The target is cytochrome c from Taylorella.

Target sequence: MKLLKTIFVATCMISAVAVQAHDKAEPTPAEKAVKYRQSAKTVMATHFGILGGLLKAEKFDEEATEKQAEIIAVVARLPWSHFGPGTEGGNAKPEVWTNVAKFEENRDLLLKSVDDLEDAEELEEFKKAFAGMGDACKKCHTEFRVKK

Starting binder: NREERRRRAARRRQGMSPEEQILDELEEAEEEAEEEGIDLRDFYREQGEFMMELFDDEDPEAEARLASATTEEEARAAFIEFQTSMSL

Here is the predicted structure of the unmutated complex.
């Protein structure tokens, strides 16, 4: 069952009468970019958590671990083309667009950790790549995320 | 091997929009948890706690919503809202 799609559709259906009474504004290109990159991050975070559990388990499940690494490698590469000029918003500090060199340095650090995860062949390599990826996520968030 | 993993991921995602790929992967993770007998409310609460520990960032409102969810739908919504707030 497609639980996420079902919930999203059900939420929209609950509001159907109100929506029919008034057209909603089309999201701007910036709003679409924010939605895209935040959605990709949510999926990445979910699979990163699953990977973390696999690496902590008493028995190393190599096949499941490689599956998660595959998924993370695809999803971790999706957000970056949605940080271009004109995509300001979400929870990103303005420095993402005013200090592009520093932002790209952090992006490259994460992408290097993704390469390390893809290259891993044994448990200790997966653990090292996992820790490096966590550190890269934290570093970028510390520097560029607007905190509530 | 790594090259084979990369080719399989590309084939799996052929024909899907980026948004569709994201939703498909989240649904797959939920199905895996359910197959193992894991309650999705516990799944999303634990994922949220893990992410808070990883970033050394506390979010009491998100923690409360994750802990108080009474349905799977509430837990998923709480997790998505939390991840959105953590995302650039």

Everything said here about structure and binding comes from computed predictions, not measurements.

Q: What does the substitution E73V, in the binder's fifth helix, do?

A: The modelled interaction stays about the same. Neither glutamate nor valine makes steady contact with the target here, so the lost charge probably has little bearing on the interface. The starting design remains the incumbent, the best so far and the basis of the next mutant.

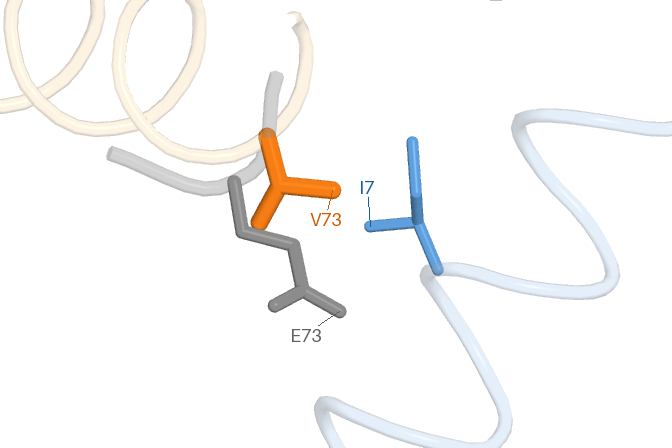
E73V with target Ile7; in the close-ups, the old side chain is gray, the new one orange and target residues blue. Only one of the repeated predictions is pictured each time, with dashes for its possible hydrogen bonds; the description keeps to bonds found in a majority of the models.

Q: How does I22M/R76M, in the second and fifth helices, compare?

A: It leaves the modelled interaction essentially unchanged and is not kept. Binder Ile22 lies against target Ser39 and Val43, while the more flexible methionine retains only Val43. Position 76 has no lasting target contact with either side chain.

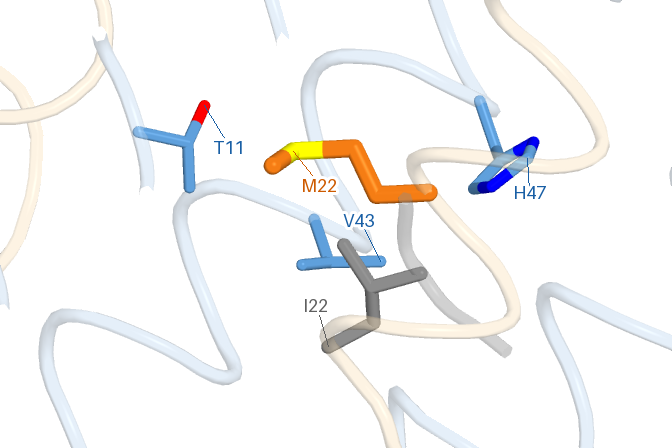
I22M with target Thr11, Val43 and His47, the old binder overlaid on the new pose.

Q: What happens with I22A/E27P, both in the second helix?

A: Again the modelled interaction holds level, and the incumbent stays. The small Ala22 only grazes target Ala40 and Val43, which suggests that isoleucine's packing contributes little. Position 27 stays clear of the target, and proline, though it often disrupts helices, carries no evident cost in this pair.

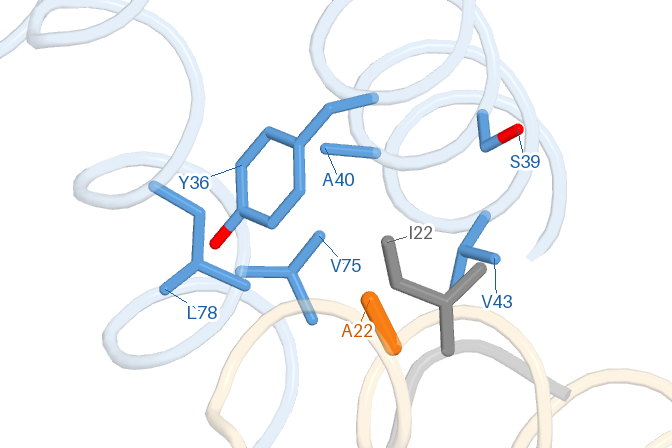
I22A with target Tyr36, Ser39, Ala40, Val43, Val75 and Leu78.

Q: What about A29Y/E32N, farther along that helix?

A: There is no real change in the modelled interaction, so the pair is dropped. Binder Ala29 only brushes target Thr46, His47 and Ile50, whereas tyrosine rests against the latter two. Meanwhile, neutral Asn32 gives up glutamate's salt bridge to target Lys67. The gain and loss may cancel, or both may be small.

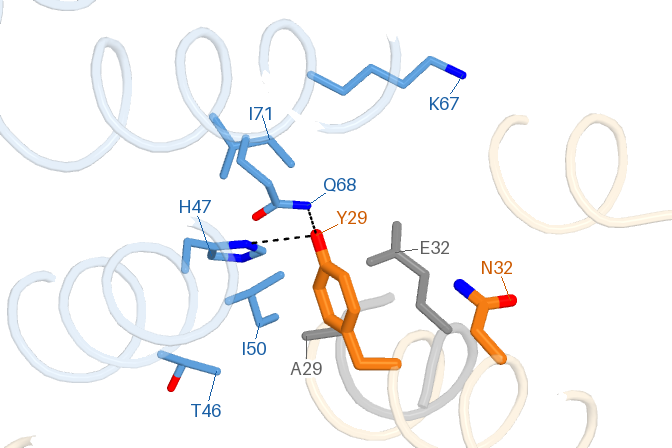
A29Y/E32N with target Thr46, His47, Ile50 and Lys67.

Q: How does I22M/T84S, in the second and fifth helices, fare?

A: The modelled interaction is much as before, and neither substitution is retained. This time binder Met22 keeps both of isoleucine's partners, target Ser39 and Val43. Ser84 preserves threonine's backbone hydrogen bond to target Asn91 and adds one to Gln38, with no apparent benefit.

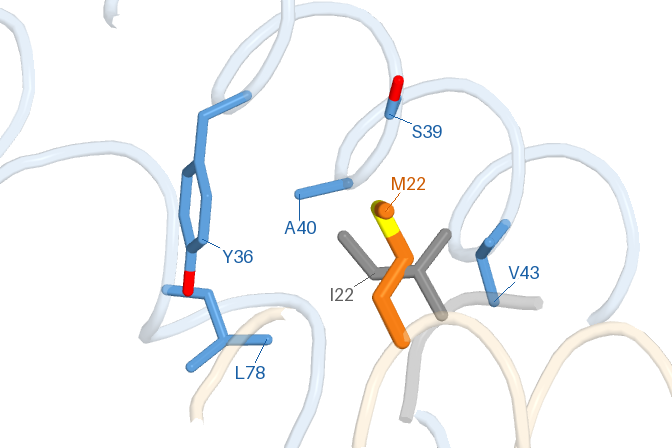
I22M with target Tyr36, Ser39, Ala40, Val43 and Leu78.

Q: What follows from A29Q/E32R?

A: The modelled interaction is no stronger or weaker, although the pose shifts. Binder Gln29 meets target Ile50, and the charge reversal at 32 swaps a salt bridge to target Lys67 for one to Asp61. Binder Glu25 picks up target Ile50, Lys67 and Gln68, while the contacts of Ile22 with target Ser39 and Thr84 with target Asn91 disappear. This looks like an even trade, and the incumbent stands.

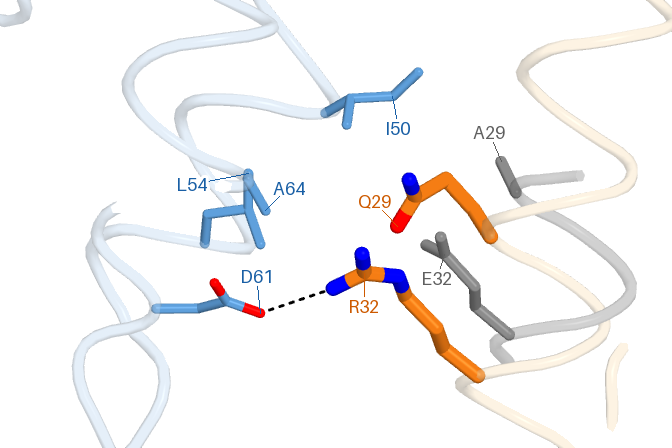
A29Q/E32R with target Ile50, Leu54, Asp61 and Ala64, the old binder overlaid on the new pose.

Q: What is the effect of F43E/D57E, in the third helix and the loop after it?

A: The modelled interaction gets weaker, and the mutant is discarded. In the incumbent, Phe43 covers target Thr46 and Ile50, and Asp57 forms salt bridges with target Arg145 and Lys147. The mutant cannot be placed reliably, so its contacts are unknown. Putting a charge against a largely nonpolar patch is the likelier culprit, since D57E conserves charge, but neither is tested alone.

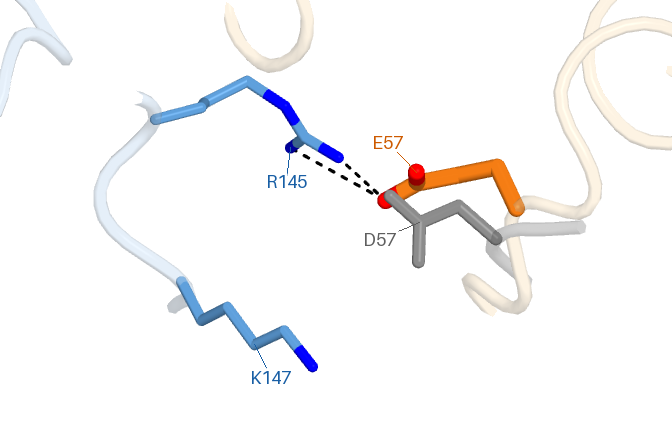
D57E with target Arg145 and Lys147.

Q: What does I22F do on its own?

A: It strengthens the modelled interaction and becomes the incumbent. Binder Phe22 keeps target Ser39 and Val43 and also reaches Tyr36, Ala40 and Leu78. A broad, rigid ring seems to fill this mostly hydrophobic site in a way that isoleucine, methionine and alanine do not.

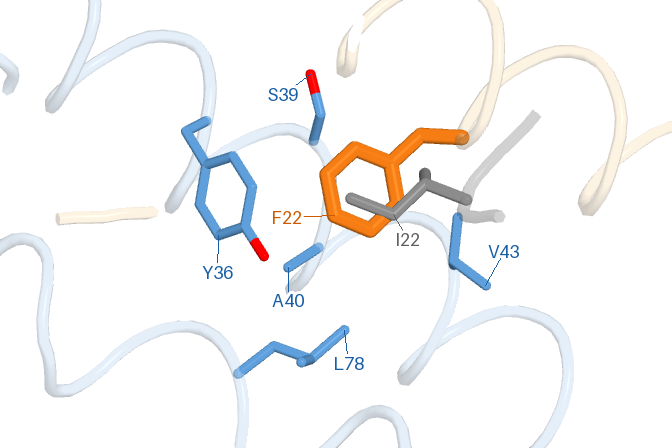
I22F with target Tyr36, Ser39, Ala40, Val43 and Leu78.

Q: How does L23E/E36R, in the second helix, compare with this incumbent?

A: The modelled interaction gets stronger, and both substitutions are carried forward. Binder Glu36 sits near the like-charged target Asp61; arginine removes that repulsion and lies against target Leu54. Binder Ser85 also gains a backbone hydrogen bond to target Arg145. Position 23 has no steady target contact before or after, so the charge reversal is the more plausible cause, though it is not isolated.

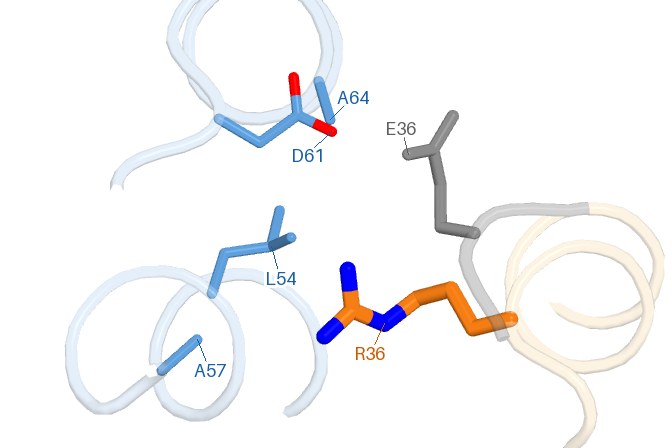
E36R with target Leu54, Ala57, Asp61 and Ala64.

Q: What comes of M86Q/S87K, near the binder's C terminus?

A: A weaker modelled interaction results, so the pair is rejected. Binder Met86 nestles against target His141 and Arg145, whereas glutamine offers only a hydrogen bond to Arg145. Lys87 keeps serine's backbone bonds to target Gln38 and Asn91 and adds contact with Lys41. Other contacts come and go, with binder Ser85 losing its bond to target Arg145. Lost nonpolar packing or extra positive charge beside a basic surface could each be responsible.

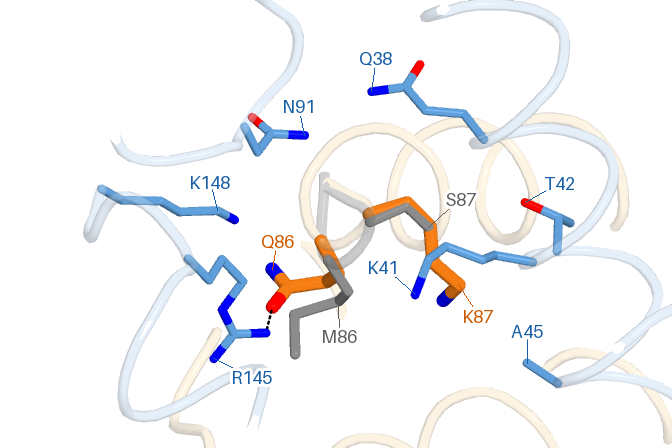
M86Q/S87K with target Gln38, Lys41, Asn91 and Arg145.

Q: And R13L/D24E, in the first and second helices?

A: This mutant weakens the modelled interaction and is set aside. Position 13 only skims target Val74 with either side chain, and position 24 has no steady partner. Elsewhere, binder Gln47 gains a bond to the backbone of target Thr46, while Ala29 loses target His47 and Ser87 loses its bond to target Gln38. The substituted residues' own contacts do not explain the decline.

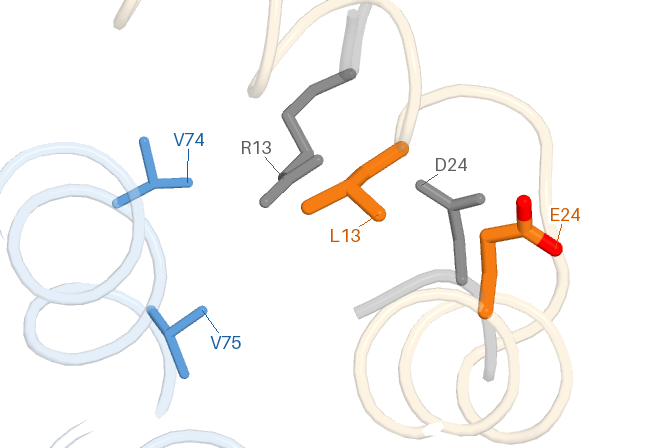
R13L/D24E with target Val74 and Val75.

Q: What does A29G do?

A: The modelled interaction scarcely moves, and alanine stays. Binder Ala29 rests on target His47, while glycine makes only glancing contact with His47 and Ile50. The methyl group appears dispensable.

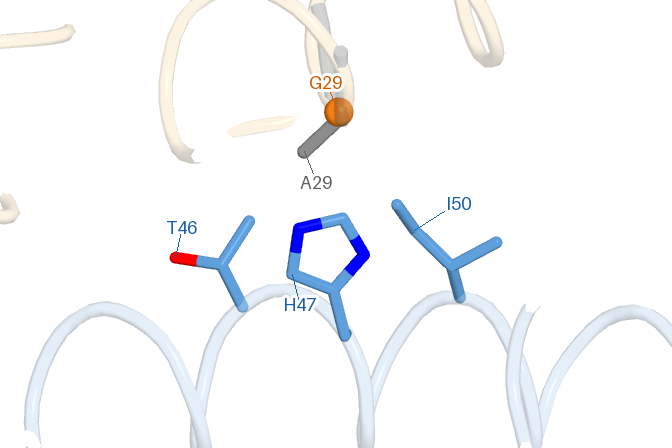
A29G with target Thr46, His47 and Ile50.

Q: How does E25Y/Q47N, in the second and third helices, turn out?

A: The modelled interaction gets much stronger, making this the new incumbent. Binder Tyr25 keeps glutamate's contact with target Val43 and its backbone bond to His47, and extends to Ile71 and Val75. Such nonpolar neighbors should suit a ring better than a carboxylate. The shorter Asn47 trades glutamine's contact with target Gly49 for hydrogen bonds to the backbone of Ala45 and Thr46. Binder Arg5 also engages target Glu66 and Lys67, and Phe79 meets target Thr46. Either substitution, or both, may drive the gain.

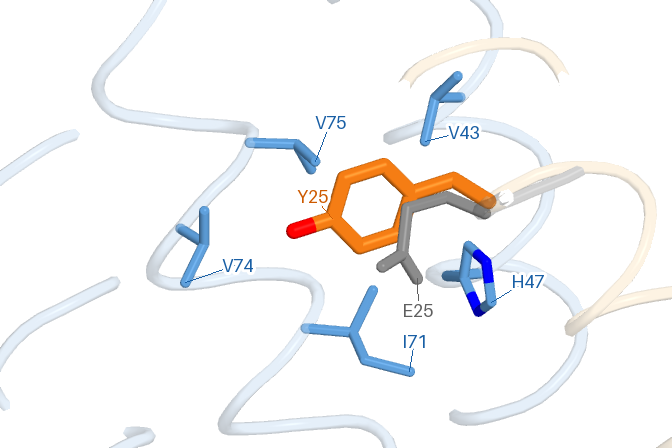
E25Y with target Val43, His47, Ile71, Val74 and Val75.

Q: What happens with D56G/T84S, in a loop and the fifth helix?

A: No appreciable change appears in the modelled interaction, and the incumbent holds. Glycine gives up binder Asp56's faint contact with target Lys138. Ser84 makes the same bond to target Asn91 as threonine, as one might expect of a bond made through the backbone.

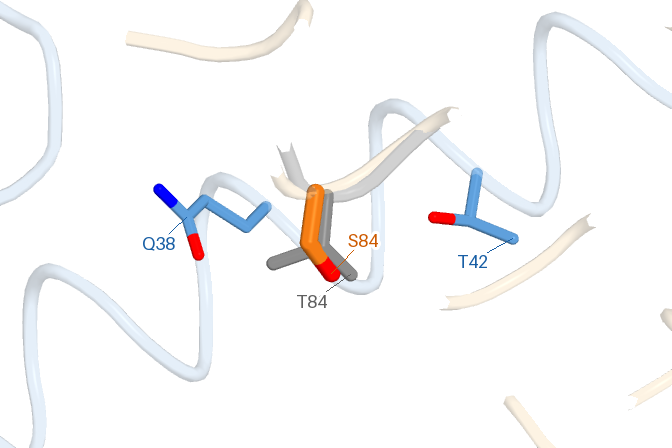
T84S with target Gln38 and Thr42.

Q: What is the result of A29N?

A: The modelled interaction becomes far weaker, and the substitution is rejected. Yet binder Asn29 keeps alanine's packing against target His47, hydrogen-bonds to it and reaches Ile50. The losses lie elsewhere: binder Arg5 leaves target Glu66 and Lys67, and Glu28 leaves target Ile71. Size alone is a poor explanation, since tyrosine and glutamine were tolerated in earlier pairs. Asparagine may sit badly in this helix or crowd an interface that now includes binder Tyr25.

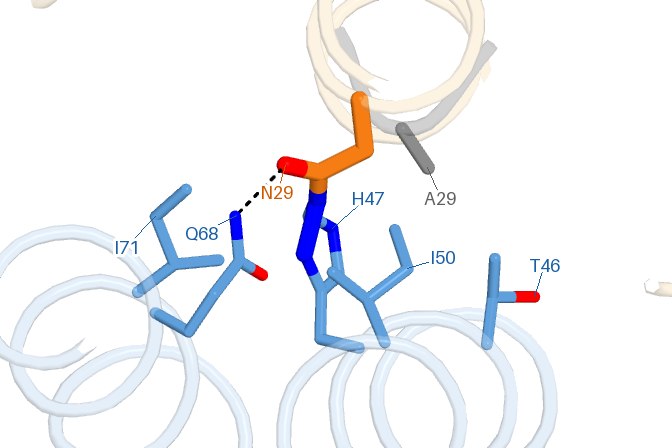
A29N with target Thr46, His47, Ile50, Gln68 and Ile71.

Q: How does A29G/A33I, a helical turn apart, fare?

A: With this pair the modelled interaction gets stronger, and both join the incumbent. Binder Gly29 again only brushes target His47 and Ile50, while Ile33 packs against Ile50, which Ala33 does not steadily reach. Binder Arg6, Phe43 and Phe79 gain contacts, while Glu28, Glu32 and Asn47 lose some. Since A29G alone made no difference in an earlier incumbent, the new hydrophobic contact is the likelier source, though glycine may help it fit.

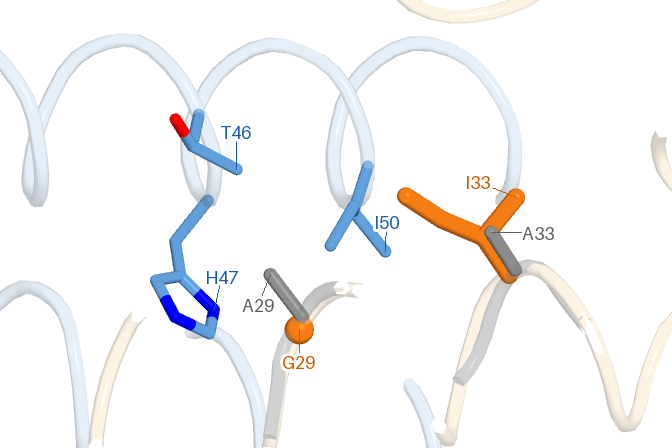
A29G/A33I with target Thr46, His47 and Ile50.

Q: What does N1T, at the binder's N terminus, change?

A: The modelled interaction remains level, and the substitution is not adopted. Neither side chain has a lasting contact with the target.

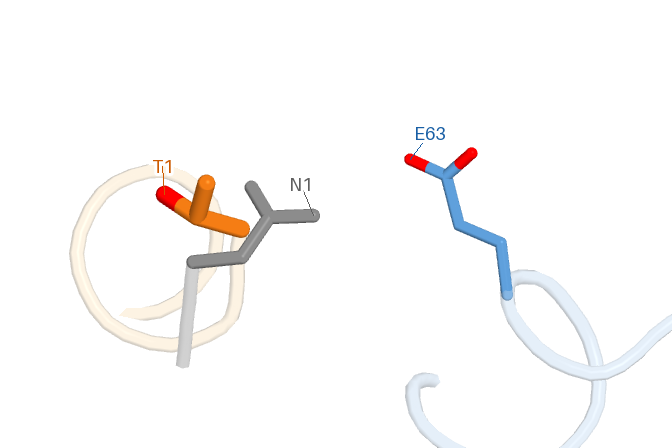
N1T with target Glu63.

Q: What about F22Y/D57Y?

A: It makes little difference to the modelled interaction and is not kept. Binder Tyr22 preserves phenylalanine's packing and adds a hydrogen bond to the backbone of target Tyr36. Tyr57 replaces aspartate's salt bridge to target Arg145 with a hydrogen bond and lies against Arg145 and Lys148. Binder Arg2, Ser85 and Met86 gain polar contacts too, to no net effect. The ring at 22 seems to matter more than a hydroxyl on it.

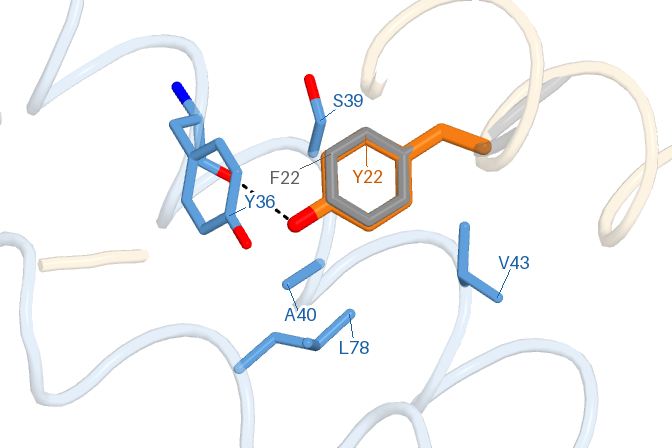
F22Y with target Tyr36, Ser39, Ala40, Val43 and Leu78.

Q: How does T84D compare?

A: The modelled interaction is about equal, so the incumbent stays. Binder Asp84 keeps threonine's backbone bond to target Asn91 and adds one to Gln38, while Ile80 loses contact with target Thr42. As with serine, the side chain at 84 appears to matter little.

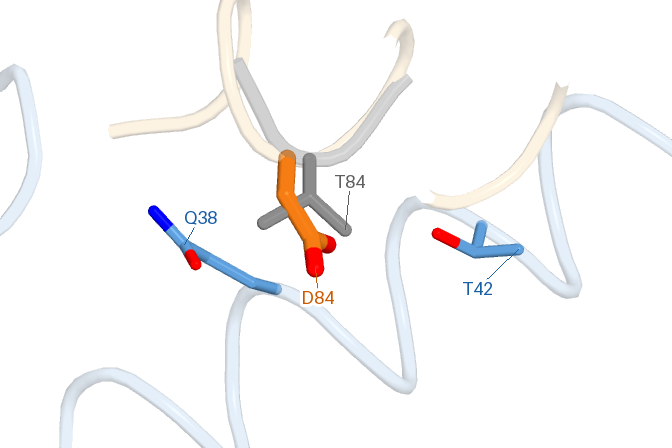
T84D with target Gln38 and Thr42.

The best design overall carries I22F/L23E/E25Y/A29G/A33I/E36R/Q47N. Its modelled interaction is far stronger than the starting design's, and its interface is predicted with confidence.

Final binder: NREERRRRAARRRQGMSPEEQFEDYLEEGEEEIEERGIDLRDFYRENGEFMMELFDDEDPEAEARLASATTEEEARAAFIEFQTSMSL

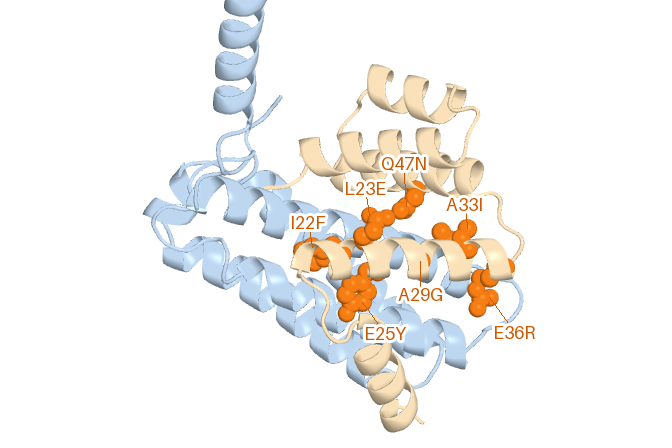
The final complex, with the target pale blue, the binder pale orange and side chains that differ from the start as orange spheres.

The predictions favor a binder whose second helix covers the target's nonpolar patches. That means an aromatic ring at 22 against target Tyr36, Ala40, Val43 and Leu78. Judging from paired substitutions, it also means tyrosine at 25 against target Ile71 and Val75, isoleucine at 33 against Ile50 with glycine at 29, and arginine at 36, which in the final model forms a salt bridge with target Asp61.

In the third helix, the favored design holds Phe43 against target Thr46 and Ile50 and bonds Asn47 to the backbone of target Ala45. Its Phe50, Met51 and Phe55, never varied, cover target Phe48, Phe130 and His141. The binder's C-terminal residues make backbone bonds to target Gln38 and Asn91, with Leu88 against target Phe83 and Phe144. At the edges, binder Arg5 and Arg6 pair with target glutamates, and Asp57 with target Arg145.

The models argue against asparagine at 29 and against the pairs F43E/D57E, M86Q/S87K and R13L/D24E. Extra hydrogen bonds alone bring no reliable predicted gain; the predictions lean instead toward filling hydrophobic sites and keeping like charges apart.